The target is the small ribosomal subunit protein eS4 from Pyrobaculum aerophilum.

Target sequence: MVHLRRTLAPAWWPIPRKKGGVWVVRPSPGPHSLAYSLPLALIIRDVLKYAKTMHEARYIISRGYVKVDGVVRRDYKFPVGLMDVIEIVPTGEVYRVVPDADKYYNLLPISTEEAALKLLRVEGKTMVKGGRIQLHFHDGRNLITTLEAGKQIKTFDSVLYDLRNKAIKAHIPLKLGVNAVVIHGSNVGFSGTLYEIVWTLKRKQSVVALKKGDEVRRTILNYVMAVGSEGPVIKISP

Starting minibinder sequence: QLERRKRRAIREVREGAREIRNRRHRNSFVRDSERDINRVRTLEELEEIVGLIDNAYEFLLVGQEIAERRRRRARGGHQ

All structures and binding outcomes described here are computational predictions, not measurements.

The first mutant carries F to Y at position 59 and I to N at position 66. Its predicted binding drops sharply relative to the template, meaning the best design so far. In the template, binder F59 lies among target Y50, I60, Y65, I88 and P90, and binder I66 rests on target T91. The mutant cannot be placed reliably on the target. Added polarity at these largely nonpolar contacts may be responsible, although the two mutations cannot be separated.

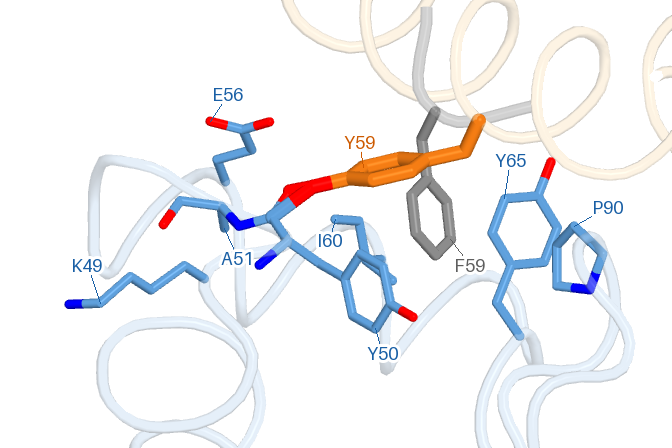
F to Y at position 59, with the old side chain gray, the new one orange, and target residues including Y50, I60, Y65 and P90 blue. Throughout, dashed lines are the polar contacts of just the one model drawn; the text goes by what most predictions agree on, which may be fewer bonds.

With N to H at position 55, modelled target engagement is greatly improved. Binder N55 touches only target E56. The histidine keeps that contact, reaches target I60 and forms a hydrogen bond to the backbone of target Y50, suggesting that a ring with polar atoms suits this partly nonpolar site. This mutant becomes the template.

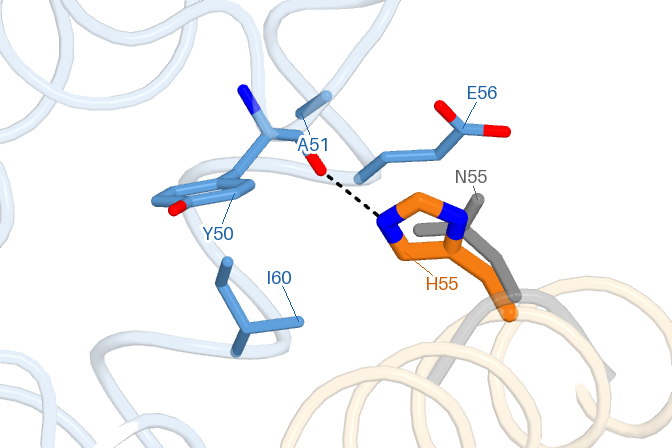
N to H at position 55, beside target Y50, A51, E56 and I60.

For S to L at position 33 with I to F at position 66, predicted affinity is far lower. No dependable bound arrangement emerges. Leucine cannot reproduce the hydrogen bond from binder S33 to target R63, and phenylalanine may fit poorly where isoleucine meets target T91; either could contribute.

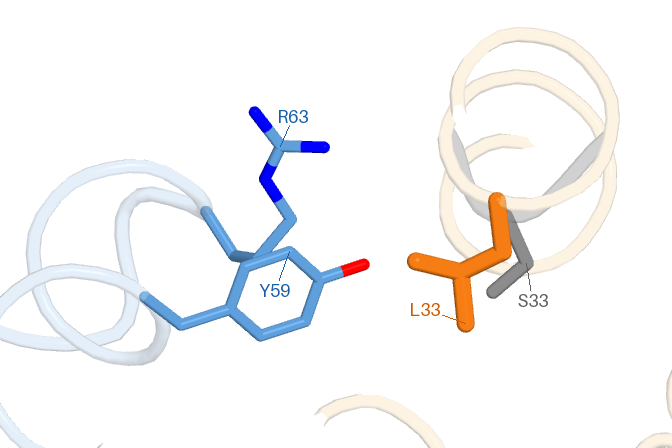
S to L at position 33, near target Y59 and R63.

Together, R to E at position 4 and I to F at position 53 are expected to render the binder much less potent. Position 4 has no stable target contact in either form, and F53, like I53, touches target Y59. However, binder E48 loses its hydrogen bond to target H55, and binder A67 leaves target T91. The larger ring may shift the third helix, though an indirect effect of the charge reversal remains possible.

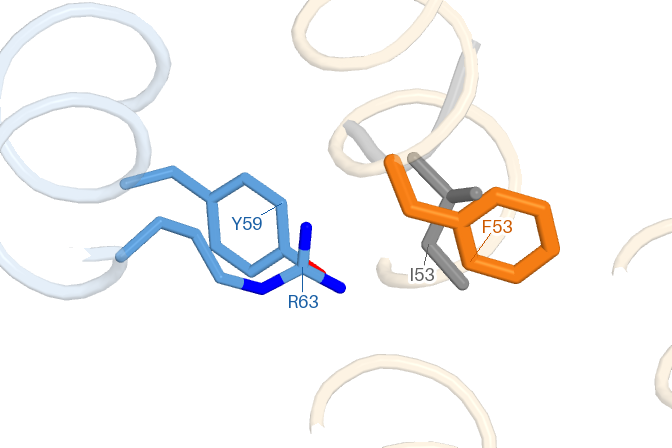
I to F at position 53, with target Y59 and R63.

Introduced alone, E to Y at position 48 is a neutral change for predicted binding, and the template is kept. Tyrosine preserves both the hydrogen bond and the packing that glutamate provides at target H55. Binder S33 and I49 lose their respective interactions with target R63 and Y59, at no apparent net cost.

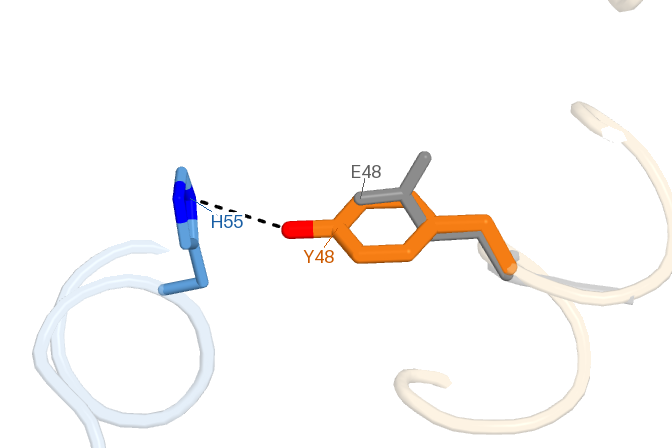
E to Y at position 48, beside target H55.

The mutant combining A to L at position 67 and R to H at position 70 is computed to be slightly destabilizing for binding. Leucine retains alanine's contact with target T91. Binder R70 forms a hydrogen bond to the backbone of target G92 and lies against E93, whereas histidine makes no lasting contact. Its shorter reach plausibly explains the small loss.

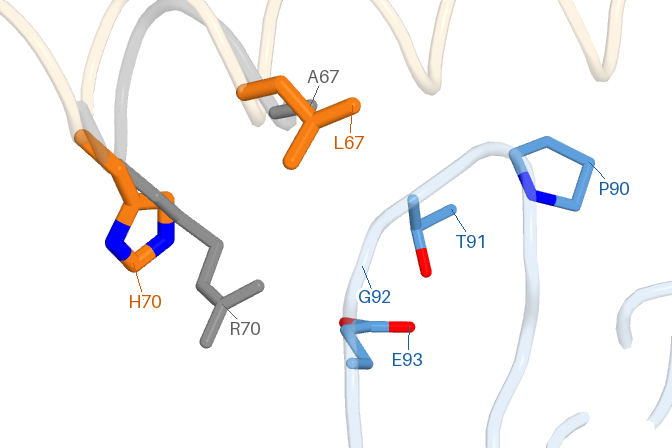
A to L at position 67 and R to H at position 70, along target P90, T91, G92 and E93.

Given D to Q at position 32 and L to Y at position 52, predicted binding falls steeply. Locally, the contacts look favorable: Q32 adds hydrogen bonds to target R63, and Y52 keeps leucine's contacts with target H55, E56 and Y59. Yet binder E48 loses its hydrogen bond to target H55, while binder I53 and A67 part from target Y59 and T91. Accommodating the tyrosine may displace the third helix, but neither mutation is tested alone.

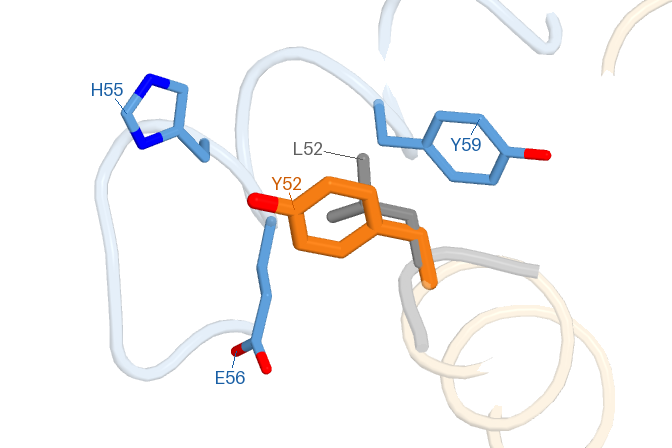
L to Y at position 52, facing target H55, E56 and Y59.

The effect of I to L at position 53 with A to H at position 67 is reduced engagement in the model. Both positions keep their partners, target Y59 and T91 respectively, so the contacts do not explain the decline.

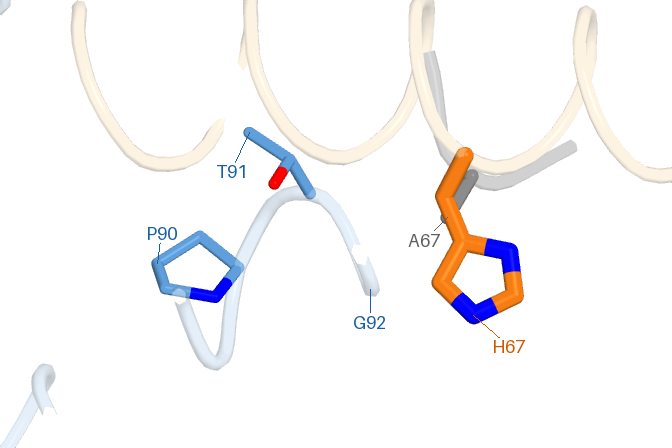
A to H at position 67, near target P90, T91 and G92.

After D to Y at position 32, predicted affinity is essentially flat, and the mutation is not retained. Either side chain lies against target R63, suggesting that a negative charge is dispensable here. Binder H55 gains a contact with target A51, while binder H25, S33 and I49 lose interactions.

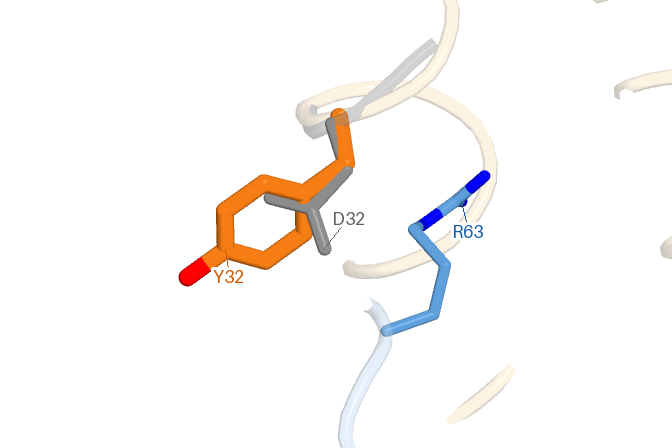
D to Y at position 32, beside target R63.

Combining H to E at position 55 with I to M at position 66 is predicted to make the binder far less potent. The model finds no convincing placement for it. Glutamate removes the ring that engages target Y50 and I60 and would bring a negative charge near target E56. Repulsion is a reasonable inference, although methionine opposite target T91 may also contribute.

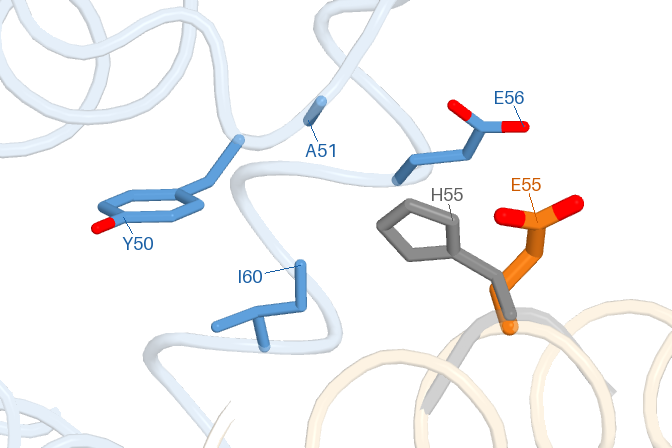
H to E at position 55, with target Y50, A51, E56 and I60.

Introduced together, E to R at position 15 and G to A at position 63 are a large improvement for predicted binding. Position 15 makes no persistent target contact before or after. Binder G63 only grazes target P90 and T91, whereas alanine sits against both, and binder H25 shifts from target V89 to P90. The methyl group plausibly fills a small gap, and alanine generally supports a helix better than glycine. Both mutations enter the template.

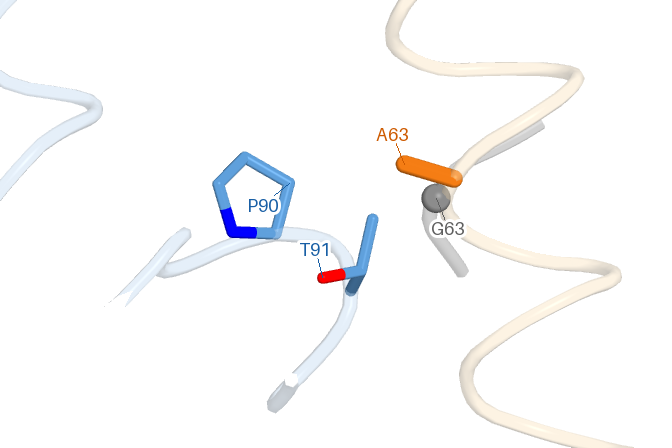
G to A at position 63, opposite target P90 and T91.

The mutant with H to L at position 25 and R to A at position 71 is computed to be stabilizing for binding. Leucine, like histidine, contacts target P90, and position 71 has no sustained target contact in either form. A nonpolar side chain may suit the proline ring, but the unchanged contacts leave the source of the gain uncertain. Both mutations are carried forward.

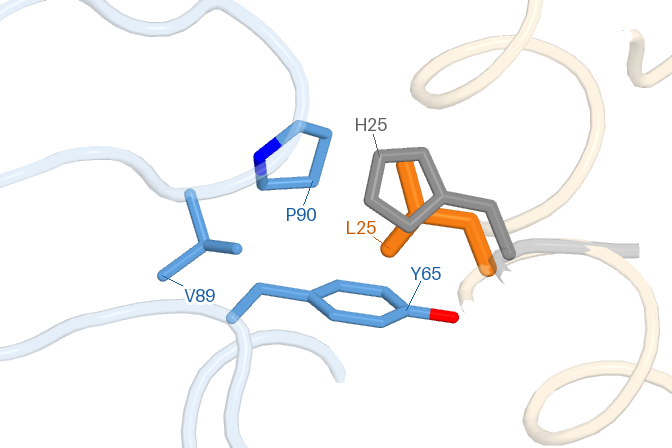
H to L at position 25, near target Y65, V89 and P90.

With E to N at position 48 and I to V at position 53, predicted binding stays level, and the template stands. Asparagine gives up glutamate's interactions with target H55, while valine still reaches target Y59. The hydrogen bond at position 48 thus appears dispensable, and its loss in earlier mutants may have been a symptom of poor fit.

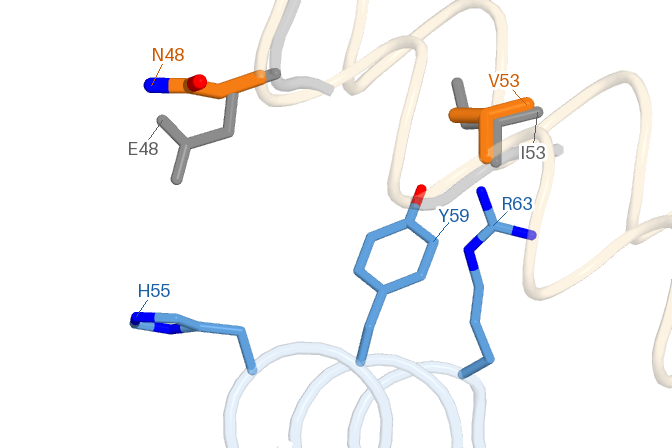
I to V at position 53 and E to N at position 48, with target H55, Y59 and R63.

Pairing F to W at position 29 with A to H at position 67 reduces modelled engagement. Tryptophan gains packing and a backbone hydrogen bond at target R63, which phenylalanine only brushes, and histidine still touches target T91. Elsewhere, binder F59 loses target I88, and binder I66 loses target E93. Both mutants containing H67 fare worse, which casts suspicion on it without isolating its effect.

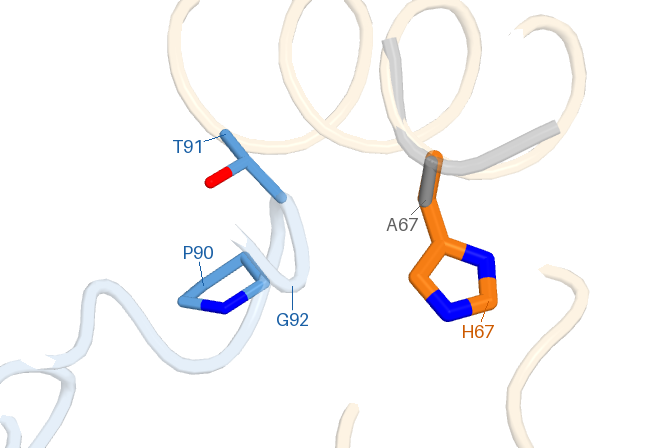
A to H at position 67, beside target P90, T91 and G92.

For S to Q at position 33 with E to I at position 48, predicted affinity is down. Glutamine trades serine's hydrogen bond to target R63 for one to Y59, and isoleucine scarcely reaches target H55. Binder D32 also loses contact with target R63, while the positively charged binder R35 approaches it. Since position 48 seems tolerant of other substitutions, disruption around target R63 is the likelier explanation.

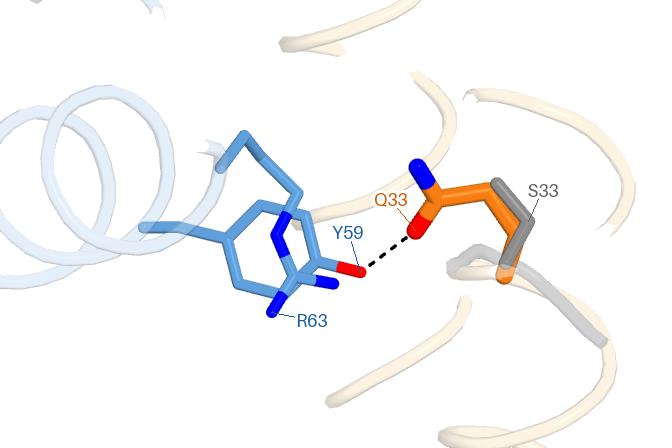
S to Q at position 33, with target Y59 and R63.

On its own, L to Q at position 25 is expected to leave the binder about equally potent. Glutamine maintains the contact with target P90, so hydrophobicity at this position is unlikely to explain the earlier gain by itself. The template keeps leucine.

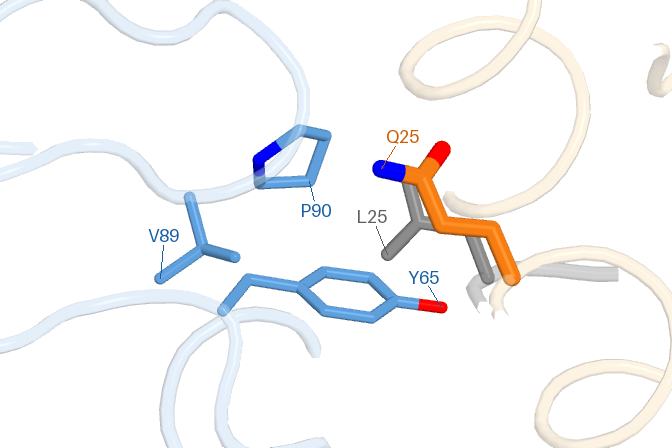
L to Q at position 25, near target Y65, V89 and P90.

Jointly, R to E at position 15 and L to F at position 25 are neutral for predicted binding, and neither is adopted. Phenylalanine touches target V89 as well as P90, without evident benefit. Position 15 remains out of contact, and its apparently harmless reversion suggests that A63 supplied the earlier large gain.

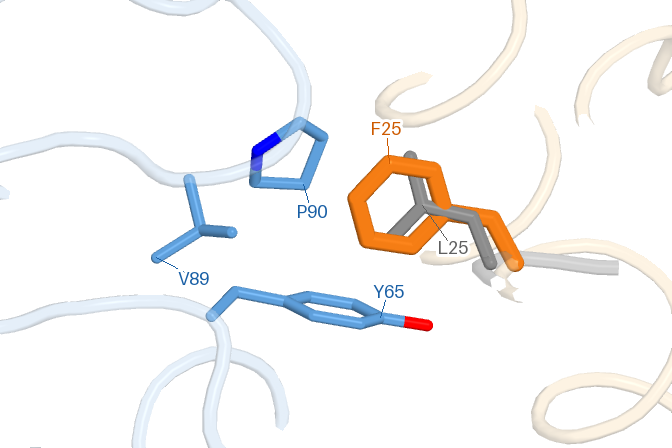
L to F at position 25, beside target Y65, V89 and P90.

The mutant bearing A to F at position 56 and A to Y at position 63 is computed to be strongly destabilizing for binding. No reliable complex is obtained. In the template, binder A56 sits against target Y59, and binder A63 against target P90 and T91. One or both sites probably lack room for an aromatic ring.

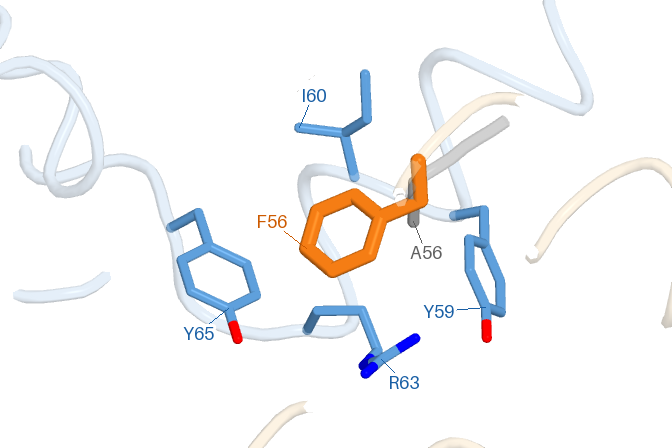
A to F at position 56, facing target Y59, I60, R63 and Y65.

The best design overall carries E to R at position 15, H to L at position 25, N to H at position 55, G to A at position 63 and R to A at position 71. Its interface is modelled with confidence, and its predicted binding is far better than that of the starting design.

Final sequence: QLERRKRRAIREVRRGAREIRNRRLRNSFVRDSERDINRVRTLEELEEIVGLIDHAYEFLLVAQEIAERRARRARGGHQ

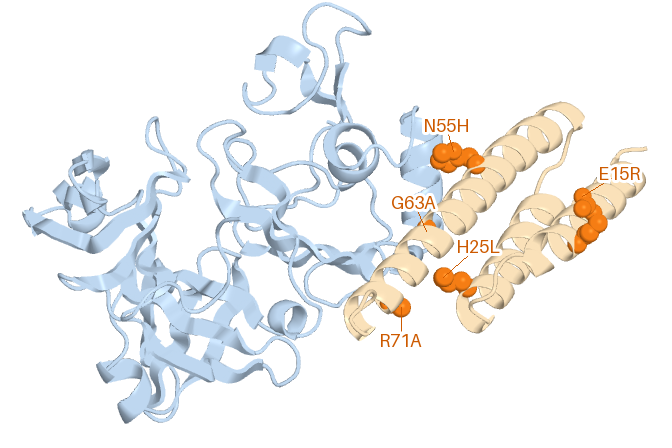
The final complex, with the target pale blue, the binder pale orange and side chains that differ from the start as orange spheres.

Against this target, the predictions favor an interface carried mainly by the binder's third helix. Binder F59 occupies the nonpolar patch formed by target Y50, I60, Y65, I88 and P90, while aliphatic residues at binder positions 49, 52, 53 and 56 surround target Y59. Histidine is favored at binder position 55, where it combines packing with a hydrogen bond to the target backbone, and alanine at position 63. Support appears to come from binder S33 at target R63, binder I66 and A67 at target T91, and binder R70 at target G92 and E93. Binder positions 25, 32 and 48 accept varied side chains.

The predictions disfavor aromatic bulk at binder positions 52, 53, 56 and 63, an acid at 55, a hydroxyl on the ring at 59, larger residues at 33 and 67, and replacement of I66, although each of these cautions rests on paired mutations. Overall, they favor modest additions that improve the local fit while leaving the rest of the helix seated on the target.